A minibinder for the FMN reductase NtaB, change by change

NtaB is an FMN reductase from Gammaproteobacteria, an enzyme that uses NADH to reduce flavin. The site considered here combines aromatic and small side chains with several arginines.

Target sequence: MATATALPMHDDTTIDPQALRNALGCFATGVTIVTTRGEDGSPVGLTVNSFSSVSLEPPLVLWSLVRRSPSRAAFERATHFTVNVLTTGQRDLSQRFATARPDKFEGVRWWAGAGGAPVIEGCLAHFQCRQALRYDGGDHDIFLGRVEDFDASPAGEPLVFVTGRYHQARPADGPDKTA

Starting minibinder, 94 residues: NELEERLEKLKEELKEIVDEYVDDEELKEFFKDDIDELVAYAIEEADYEEEDFLNKLINEVLDSFVDMMDFYGYNVEGADLGGMSIKELRELYQ

The predicted pose of the binder on its target:
């Protein structure tokens, strides 16, 4: 396990948590559901917008999980997790998995992937990962995964998250046609 | 009973936070429904044999609520609301 060394900070810095959260929300992301298995074999999953690529050789990705999450124990123990990249048609699924409700997986079609981690039907892409390392990220744990298998199905449009709201992507090469 | 009354009050306080903070009406209703189910599930899953089960039950509910709100861009733990704050709710059940 690697831990980043804390940088010296001036004690006179007062950061408004809501203002920081709002500013962070300006960075548009996709939306994912990260899944694994609990100790009892039950499926575990939650909506995450912190997914990022890290490396192609070796093939690495990361995501972060708030340390208070009820799912933390499952992901800490897990040998594998799946990153399920969502389409615009999966907005309701995103909302459901952003909660701690016990019935998240009810009615959800999924299959066991690497290490048993659920692979959710209908996603834009999947990255089936072995957990490689875990880093201390302050109030989050950062999970680094080594991709063992993946697929992409660009039949749908990616679900976008920015300013705390769901959006659709559109090509950036279209000029602004308003006057 | 006292436990049920406290949990109903907790649900009401959390719904007030949603009403004051969330500006999307569809999302408001979704969060309010989630609060009801979260509390109901926490009651069913609590380990009543644990010495400090009520404190653990309440903090589990509050942590889940805070995490949900944080995903949608609301830092409710530091909110200055007219009602009880999350910090005050955590301390009330210590």
């Amino acid at each position: 396990m690697a831990t980043a060394t804390a940088l010296p900070m001036h004690d006179d810095t007062t950061i408004d948590p809501q203002a920081l959260r709002n500013a962070l929300g300006c960075f548009a992301t996709g939306v994912t559901i990260v899944t694994t298995r609990g100790e009892d074999g039950s499926p575990v999953g939650l909506t995450v917008n912190s997914f990022s690529s890290v490396s192609l050789e070796p093939p690495l990705v990361l995501w972060s999980l708030v340390r208070r999450s009820p799912s933390r124990a499952a992901f800490e123990r897990a040998t594998h997790f799946t990153v399920n990249v969502l389409t615009t048609g999966q907005r309701d699924l995103s909302q459901r998995f952003a909660t701690a409700r016990p019935d998240k997986f009810e009615g959800v079609r999924w299959w066991a992937g690497a290490g048993g981690a659920p692979v959710i039907e209908g996603c834009l892409a999947h990255f089936q990962c072995r957990q490689a390392l875990r880093y201390d990220g302050g109030d989050h744990d950062i999970f680094l995964g080594r991709v063992e298998d993946f697929d992409a199905s660009p039949a749908g449009e990616p679900l976008v998250f920015v300013t705390g709201r769901y959006h659709q992507a559109r090509p950036a090469d279209g000029p602004d046609k308003t006057a | 009973n006292e436990l049920e009354e406290r949990l109903e009050k907790l649900k009401e306080e959390l719904k007030e936070i949603v009403d004051e903070y969330v500006d999307d009406e569809e999302l408001k209703e979704f969060f309010k429904d989630d609060i009801d189910e979260l509390v109901a599930y926490a009651i069913e899953e609590a380990d009543y044999e644990e010495e400090d089960f009520l404190n653990k039950l309440i903090n589990e509910v509050l942590d889940s609520f805070v995490d949900m709100m944080d995903f949608y861009g609301y830092n409710v733990e530091g909110a200055d609301l007219g009602g009880m704050s999350i910090k005050e709710l955590r301390e009330l059940y210590q």

Every structure and outcome below was computed by a model, and none was measured in an experiment.

The target's strands supplied T47, N49, F161 and Y166 to the site, near a stretch running from Q95 to P102, while R21, R68, R91, R101 and R165 added positive charge. The starting binder placed F71 and Y72, at the end of helix 3, against the strands. Its helix 2 followed the neighboring stretch, and several of its acidic residues paired with the arginines. Each new design was made from the best design so far and compared with it.

The first design combined L27H in helix 2 with E60L and M68L in helix 3, and was far superior by the score. Where L27 had only grazed target Q95, H27 hydrogen-bonded to the backbone of target G164 and rested against R165. L68 sat against target A98 and T99 more fully than methionine had, while L60 just reached target P70. Both the new hydrogen bond and the closer nonpolar fit may have helped, but their effects could not be separated. All three changes were kept.

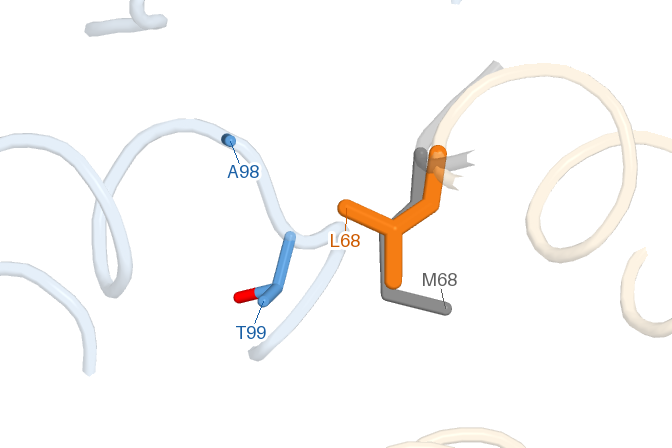
M68L beside target A98 and T99, with the old side chain in gray, the new one in orange and target residues in blue. Only one of the repeated predictions is pictured each time, with dashes for its possible hydrogen bonds; the text goes by what most predictions agree on, which may be fewer bonds.

D67W and Y72M, both in helix 3, were predicted to diminish binding sharply. D67 had formed a salt bridge with target R68, and Y72 had touched target F161 and Y166 while hydrogen-bonding to the latter. Tryptophan has no charge and methionine no ring or hydroxyl, which may explain the loss. The binder could not be placed reliably, so its new contacts were unknown.

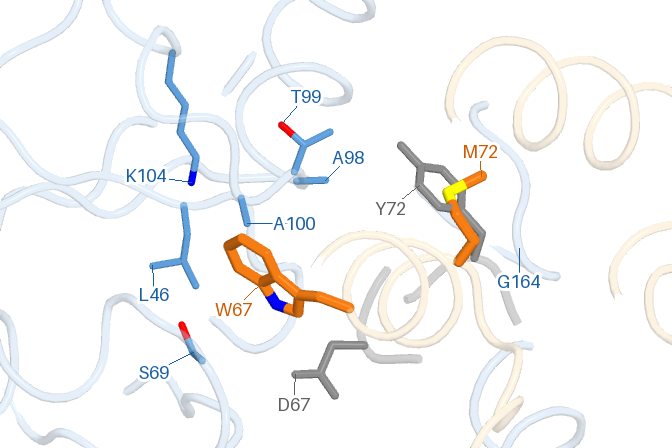
D67W and Y72M, with target residues including L46, S69, A98 and G164.

Pairing E26Y in helix 2 with Y72E had a strongly negative predicted effect. It removed the acid that paired with target R91 and replaced the ring beside target F161 and Y166 with a charged group, probably a poor match for aromatic neighbors. Again the model found no dependable arrangement of the complex.

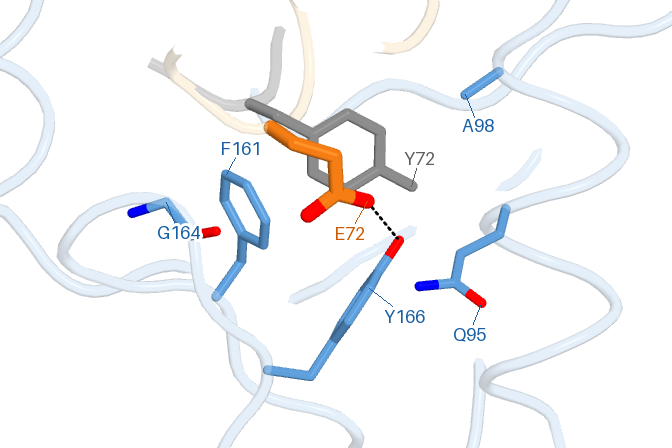
Y72E among target Q95, A98, F161, G164 and Y166.

F71Y was predicted to be tolerated, leaving the design about level. Like phenylalanine, tyrosine lay against target T47, N49 and F161 and kept a backbone hydrogen bond to target R21. It also reached target A98. There seemed to be room for a hydroxyl but no reward for it, and F71 stayed.

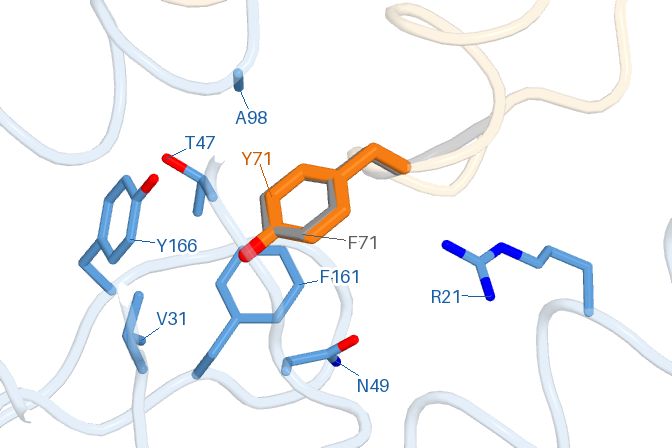
F71Y, with target residues including T47, N49, A98 and F161.

At the same position, F71H was disfavored by the calculation. Histidine only brushed target T47, N49 and F161, and the backbone bond to target R21 disappeared. Together with the tyrosine result, this suggested that the patch needed a larger, more hydrophobic ring than histidine's.

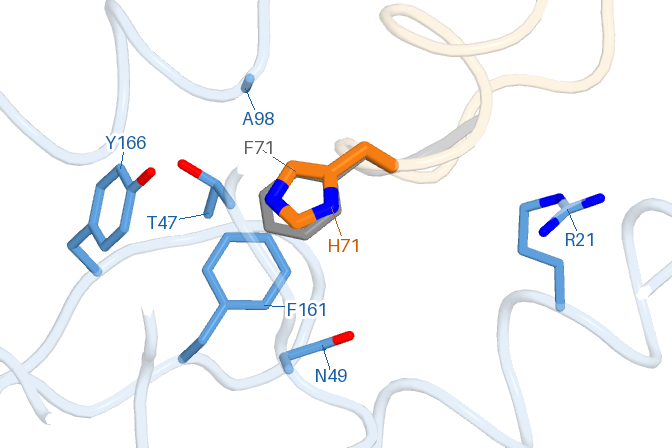
F71H, with target residues including R21, T47, N49 and F161.

Next door in helix 3, D70L made no clear difference to the prediction. Leucine gave up the salt bridge to target R21 but leaned on that residue and kept the backbone hydrogen bond to it. Arginine has a hydrocarbon stem as well as a charged tip, so one contact may have replaced the other. D70 was retained.

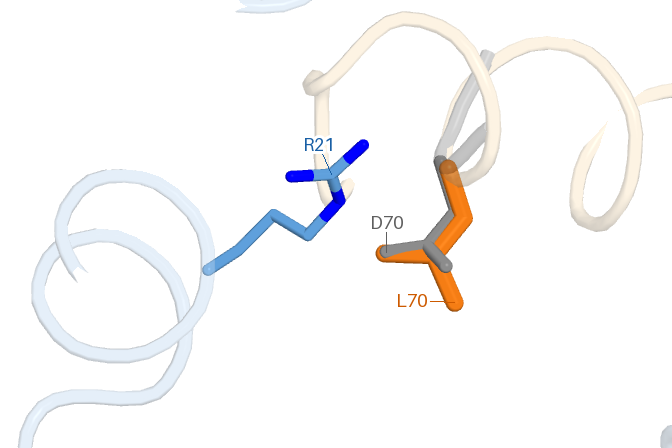
D70L beside target R21.

A design with S64D in helix 3 and G73Y in the following loop was far inferior by the score. D64 gained a hydrogen bond to the backbone of target A100, and Y73 traded glycine's backbone bond to target Q18 for contacts with target R21. However, the binder shifted, and its D67 and D70 lost their salt bridges. The larger side chains may have made local contacts at the expense of the overall fit.

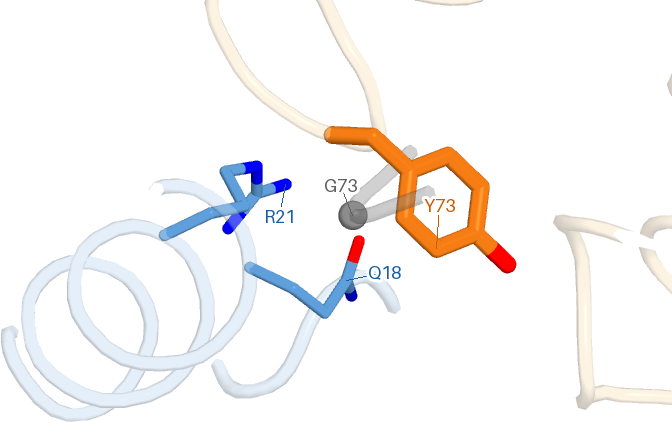
G73Y with target Q18 and R21.

The combination of H27N, E44S and D67E was predicted to be roughly neutral. N27 kept the hydrogen bond to target G164 but not the contact with R165, and position 44 in helix 2 had no lasting target contact in either form. E67 exchanged the salt bridge with target R68 for a hydrogen bond to target S69. Gains and losses may have balanced, and none of the changes was kept.

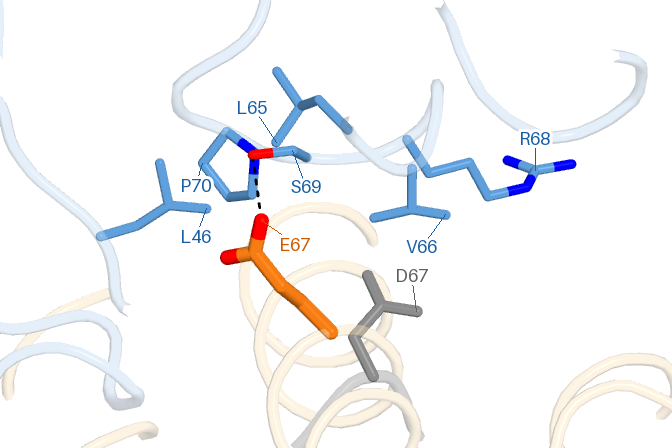
D67E, with target residues including R68, S69 and P70.

The calculation strongly disfavored D63S with L68Q, both in helix 3. Serine lost the aspartate's contact with target R68, and glutamine only skimmed target A98 and T99, where leucine had fitted closely. A polar amide probably suited those methyl-bearing residues less well, though either change could have caused the drop.

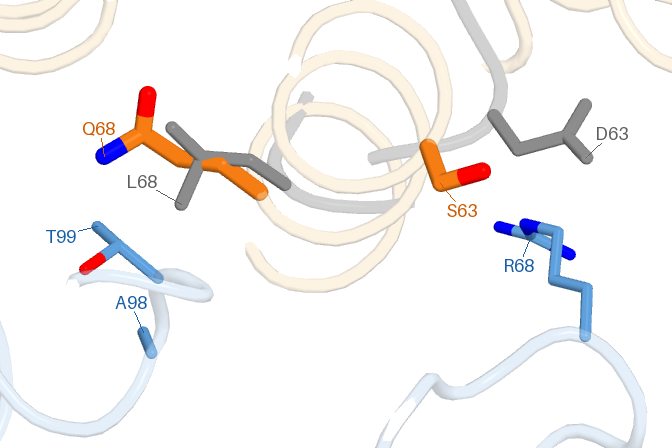
L68Q and D63S with target R68, A98 and T99.

E37Y, in helix 2, was predicted to boost binding greatly. Both side chains lay against target R101, but with tyrosine present, binder D34 gained a hydrogen bond to target T99, and binder L38 met target T99 and A100. An aromatic ring can pair well with arginine's flat, charged group, and here it may also have seated the helix more closely along the target loop. This became the best design so far.

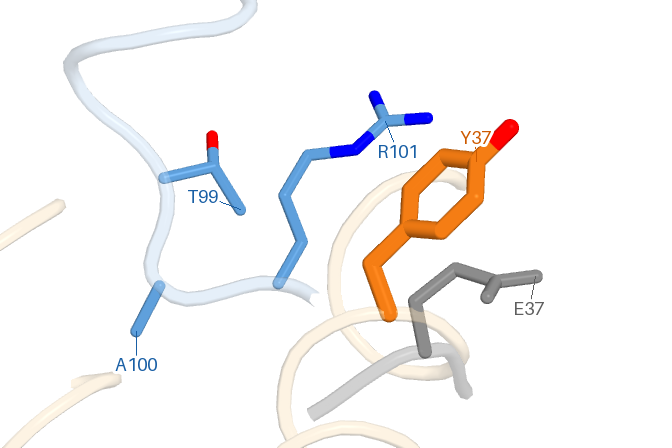
E37Y with target T99, A100 and R101.

For Y72F, the predicted effect was large and negative. The ring still touched target F161 and Y166, but the hydrogen bond to Y166 was gone, as were the bond from binder D34 and the contact from binder L38 to target T99. Since only a hydroxyl had been removed, its hydrogen bond seemed important, perhaps for holding the binder in position.

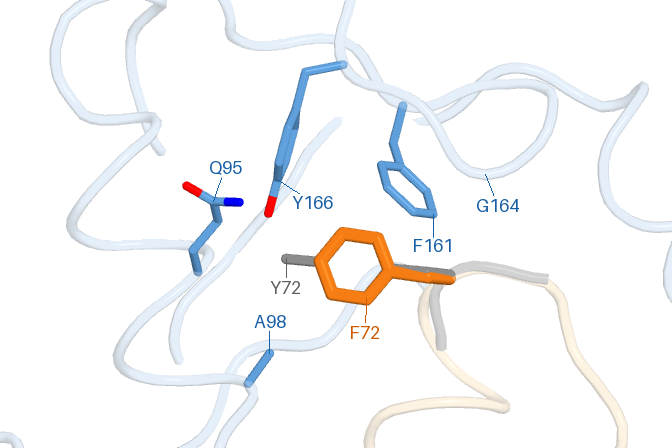
Y72F, with target residues including F161, G164 and Y166.

Introducing L68R and Y72R together was predicted to be very damaging. Binder R68 hydrogen-bonded to the backbone of target A98 in place of leucine's nonpolar contact. Binder R72 lost tyrosine's close fit with target F161 and Y166, along with its hydrogen bond. Extra positive charge may also have been unwelcome at an arginine-rich site.

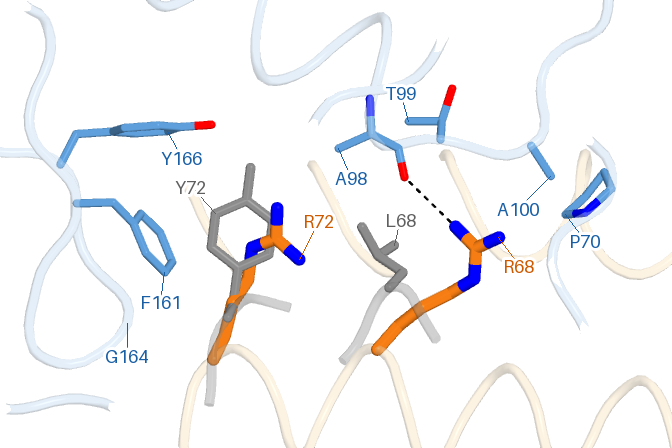
Y72R and L68R, with target residues including A98, T99, F161 and Y166.

Y37F, L38D and F71L gave a design that was much inferior by the score. F37 still met target R101 and extended to P102 and D103, but D38 lost leucine's contacts with target T99 and A100. L71 made only glancing contact with target A98 and F161. That echoed histidine's loose fit at position 71, although no single change could be blamed.

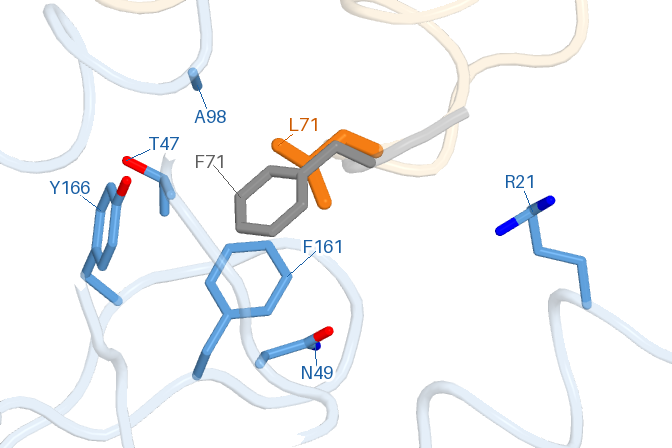
F71L, with target residues including T47, N49, A98 and F161.

D63V was predicted to diminish binding. Valine kept the contact with target R68 and added target P70, yet binder Y21 and D34 lost their hydrogen bonds to target Q18 and T99, respectively. A negative charge near the arginine may have been worth more than the added nonpolar contact.

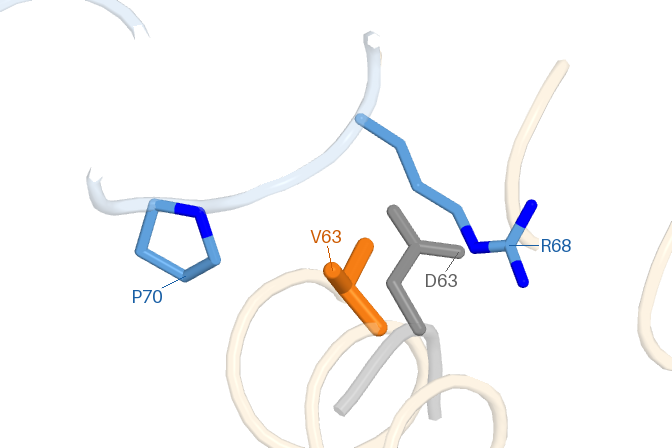
D63V with target R68 and P70.

Together, E26R, V66T and E77L were heavily disfavored by the calculation. Reversing the charge at binder position 26 removed the salt bridge with target R91. T66 in helix 3 and L77 in the following loop met target R68 much as their predecessors had. The binder shifted, and its L38 left target T99 and A100. The charge reversal was a plausible cause, but it was not tested alone.

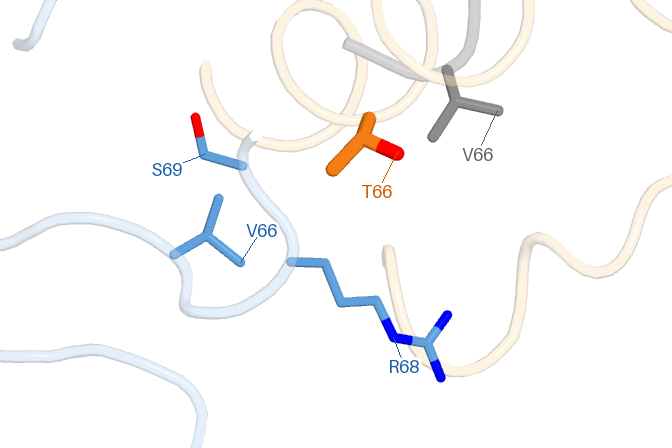
Binder V66T with target V66, R68 and S69, the old binder laid onto the new pose.

Y37E with D63E had a strongly negative predicted effect. Glutamate at position 37 made no lasting target contact where tyrosine had met R101, and E63 scarcely reached target R68. This agreed with the earlier gain from Y37, and left open how much the longer acid at position 63 cost.

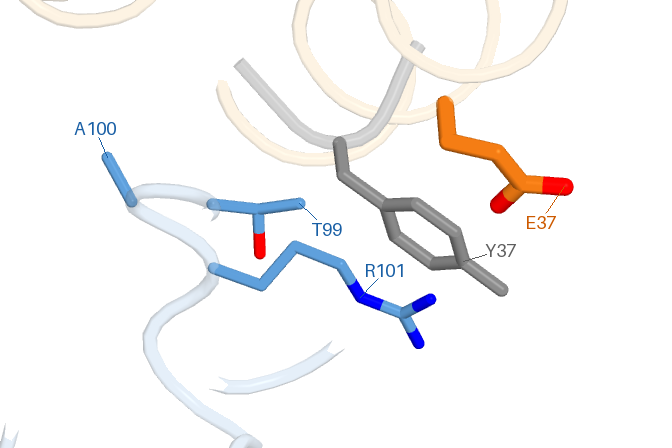
Y37E with target T99, A100 and R101.

D34S in helix 2 and N75V in the loop after helix 3 were predicted to be advantageous. Valine preserved the backbone hydrogen bond and contact with target Q18 while adding contacts with target P17 and R21. Serine gave up the hydrogen bond to target T99, showing that this bond was dispensable here. Valine's broader nonpolar contact may have outweighed the loss, though neither change was isolated. Both were carried forward.

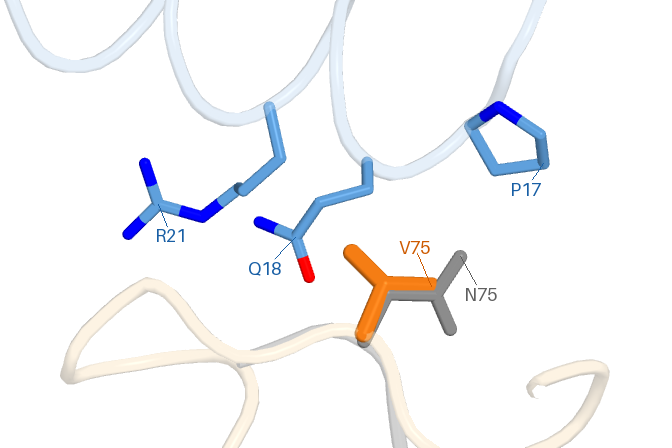
N75V with target P17, Q18 and R21.

The design carrying E26I, D67T and G73R was far inferior by the score. It removed the acids that paired with target R91 and R68, and put a long, positive side chain where glycine's backbone had bonded to target Q18. The modelled placement was too uncertain to reveal new contacts.

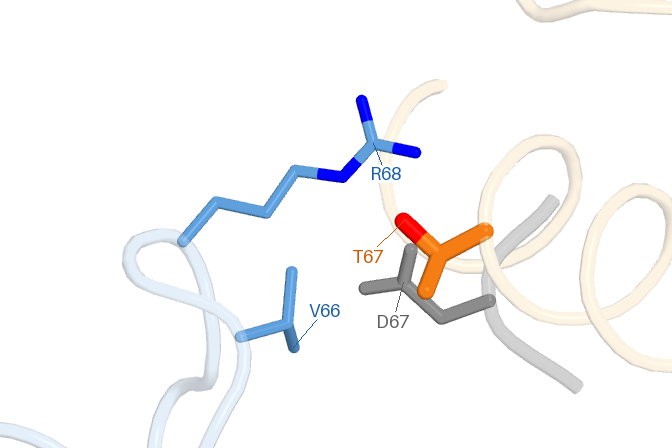
D67T with target V66 and R68, the variant laid onto the earlier design's pose.

The best design overall carried L27H, D34S, E37Y, E60L, M68L and N75V. It was far superior to the start by the score, and its interface was predicted with confidence.

Final sequence: NELEERLEKLKEELKEIVDEYVDDEEHKEFFKDSIDYLVAYAIEEADYEEEDFLNKLINLVLDSFVDLMDFYGYVVEGADLGGMSIKELRELYQ

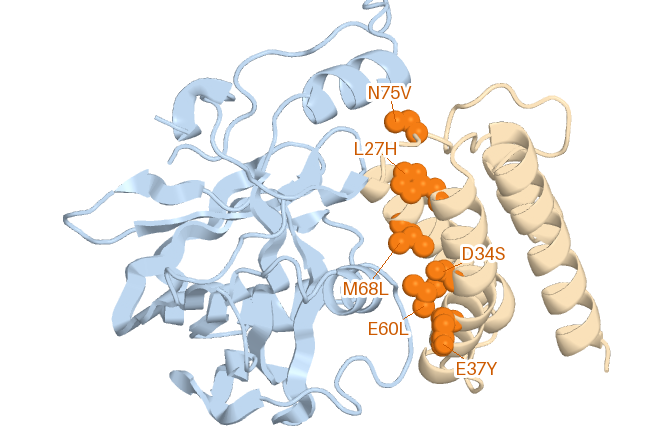
The whole final complex, with the target in pale blue, the binder in pale orange and side chains that differ from the start as orange spheres.

Against this target, the predictions favored two aromatic anchors at the end of helix 3. Binder position 71 took phenylalanine or tyrosine against target T47, N49 and F161, while position 72 called for tyrosine, with its hydrogen bond to target Y166. Another tyrosine, at binder position 37, was much preferred to glutamate beside target R101. With less certainty, because the changes came in groups, the calculation favored leucines at binder positions 38 and 68 along target A98 to A100, valine at 75 near target P17, and histidine or asparagine at 27 to bond with the backbone of target G164.

Around these anchors, the predictions favored acids at binder position 26, facing target R91, and at 63 and 67, near target R68, whereas position 70 accepted leucine as readily as aspartate. They disfavored histidine at 71, loss of the hydroxyl at 72 and valine at 63, along with designs that put polar or charged side chains at 38 or 68, replaced the glycine at 73 with something bulky, or brought more arginine to this already positive surface.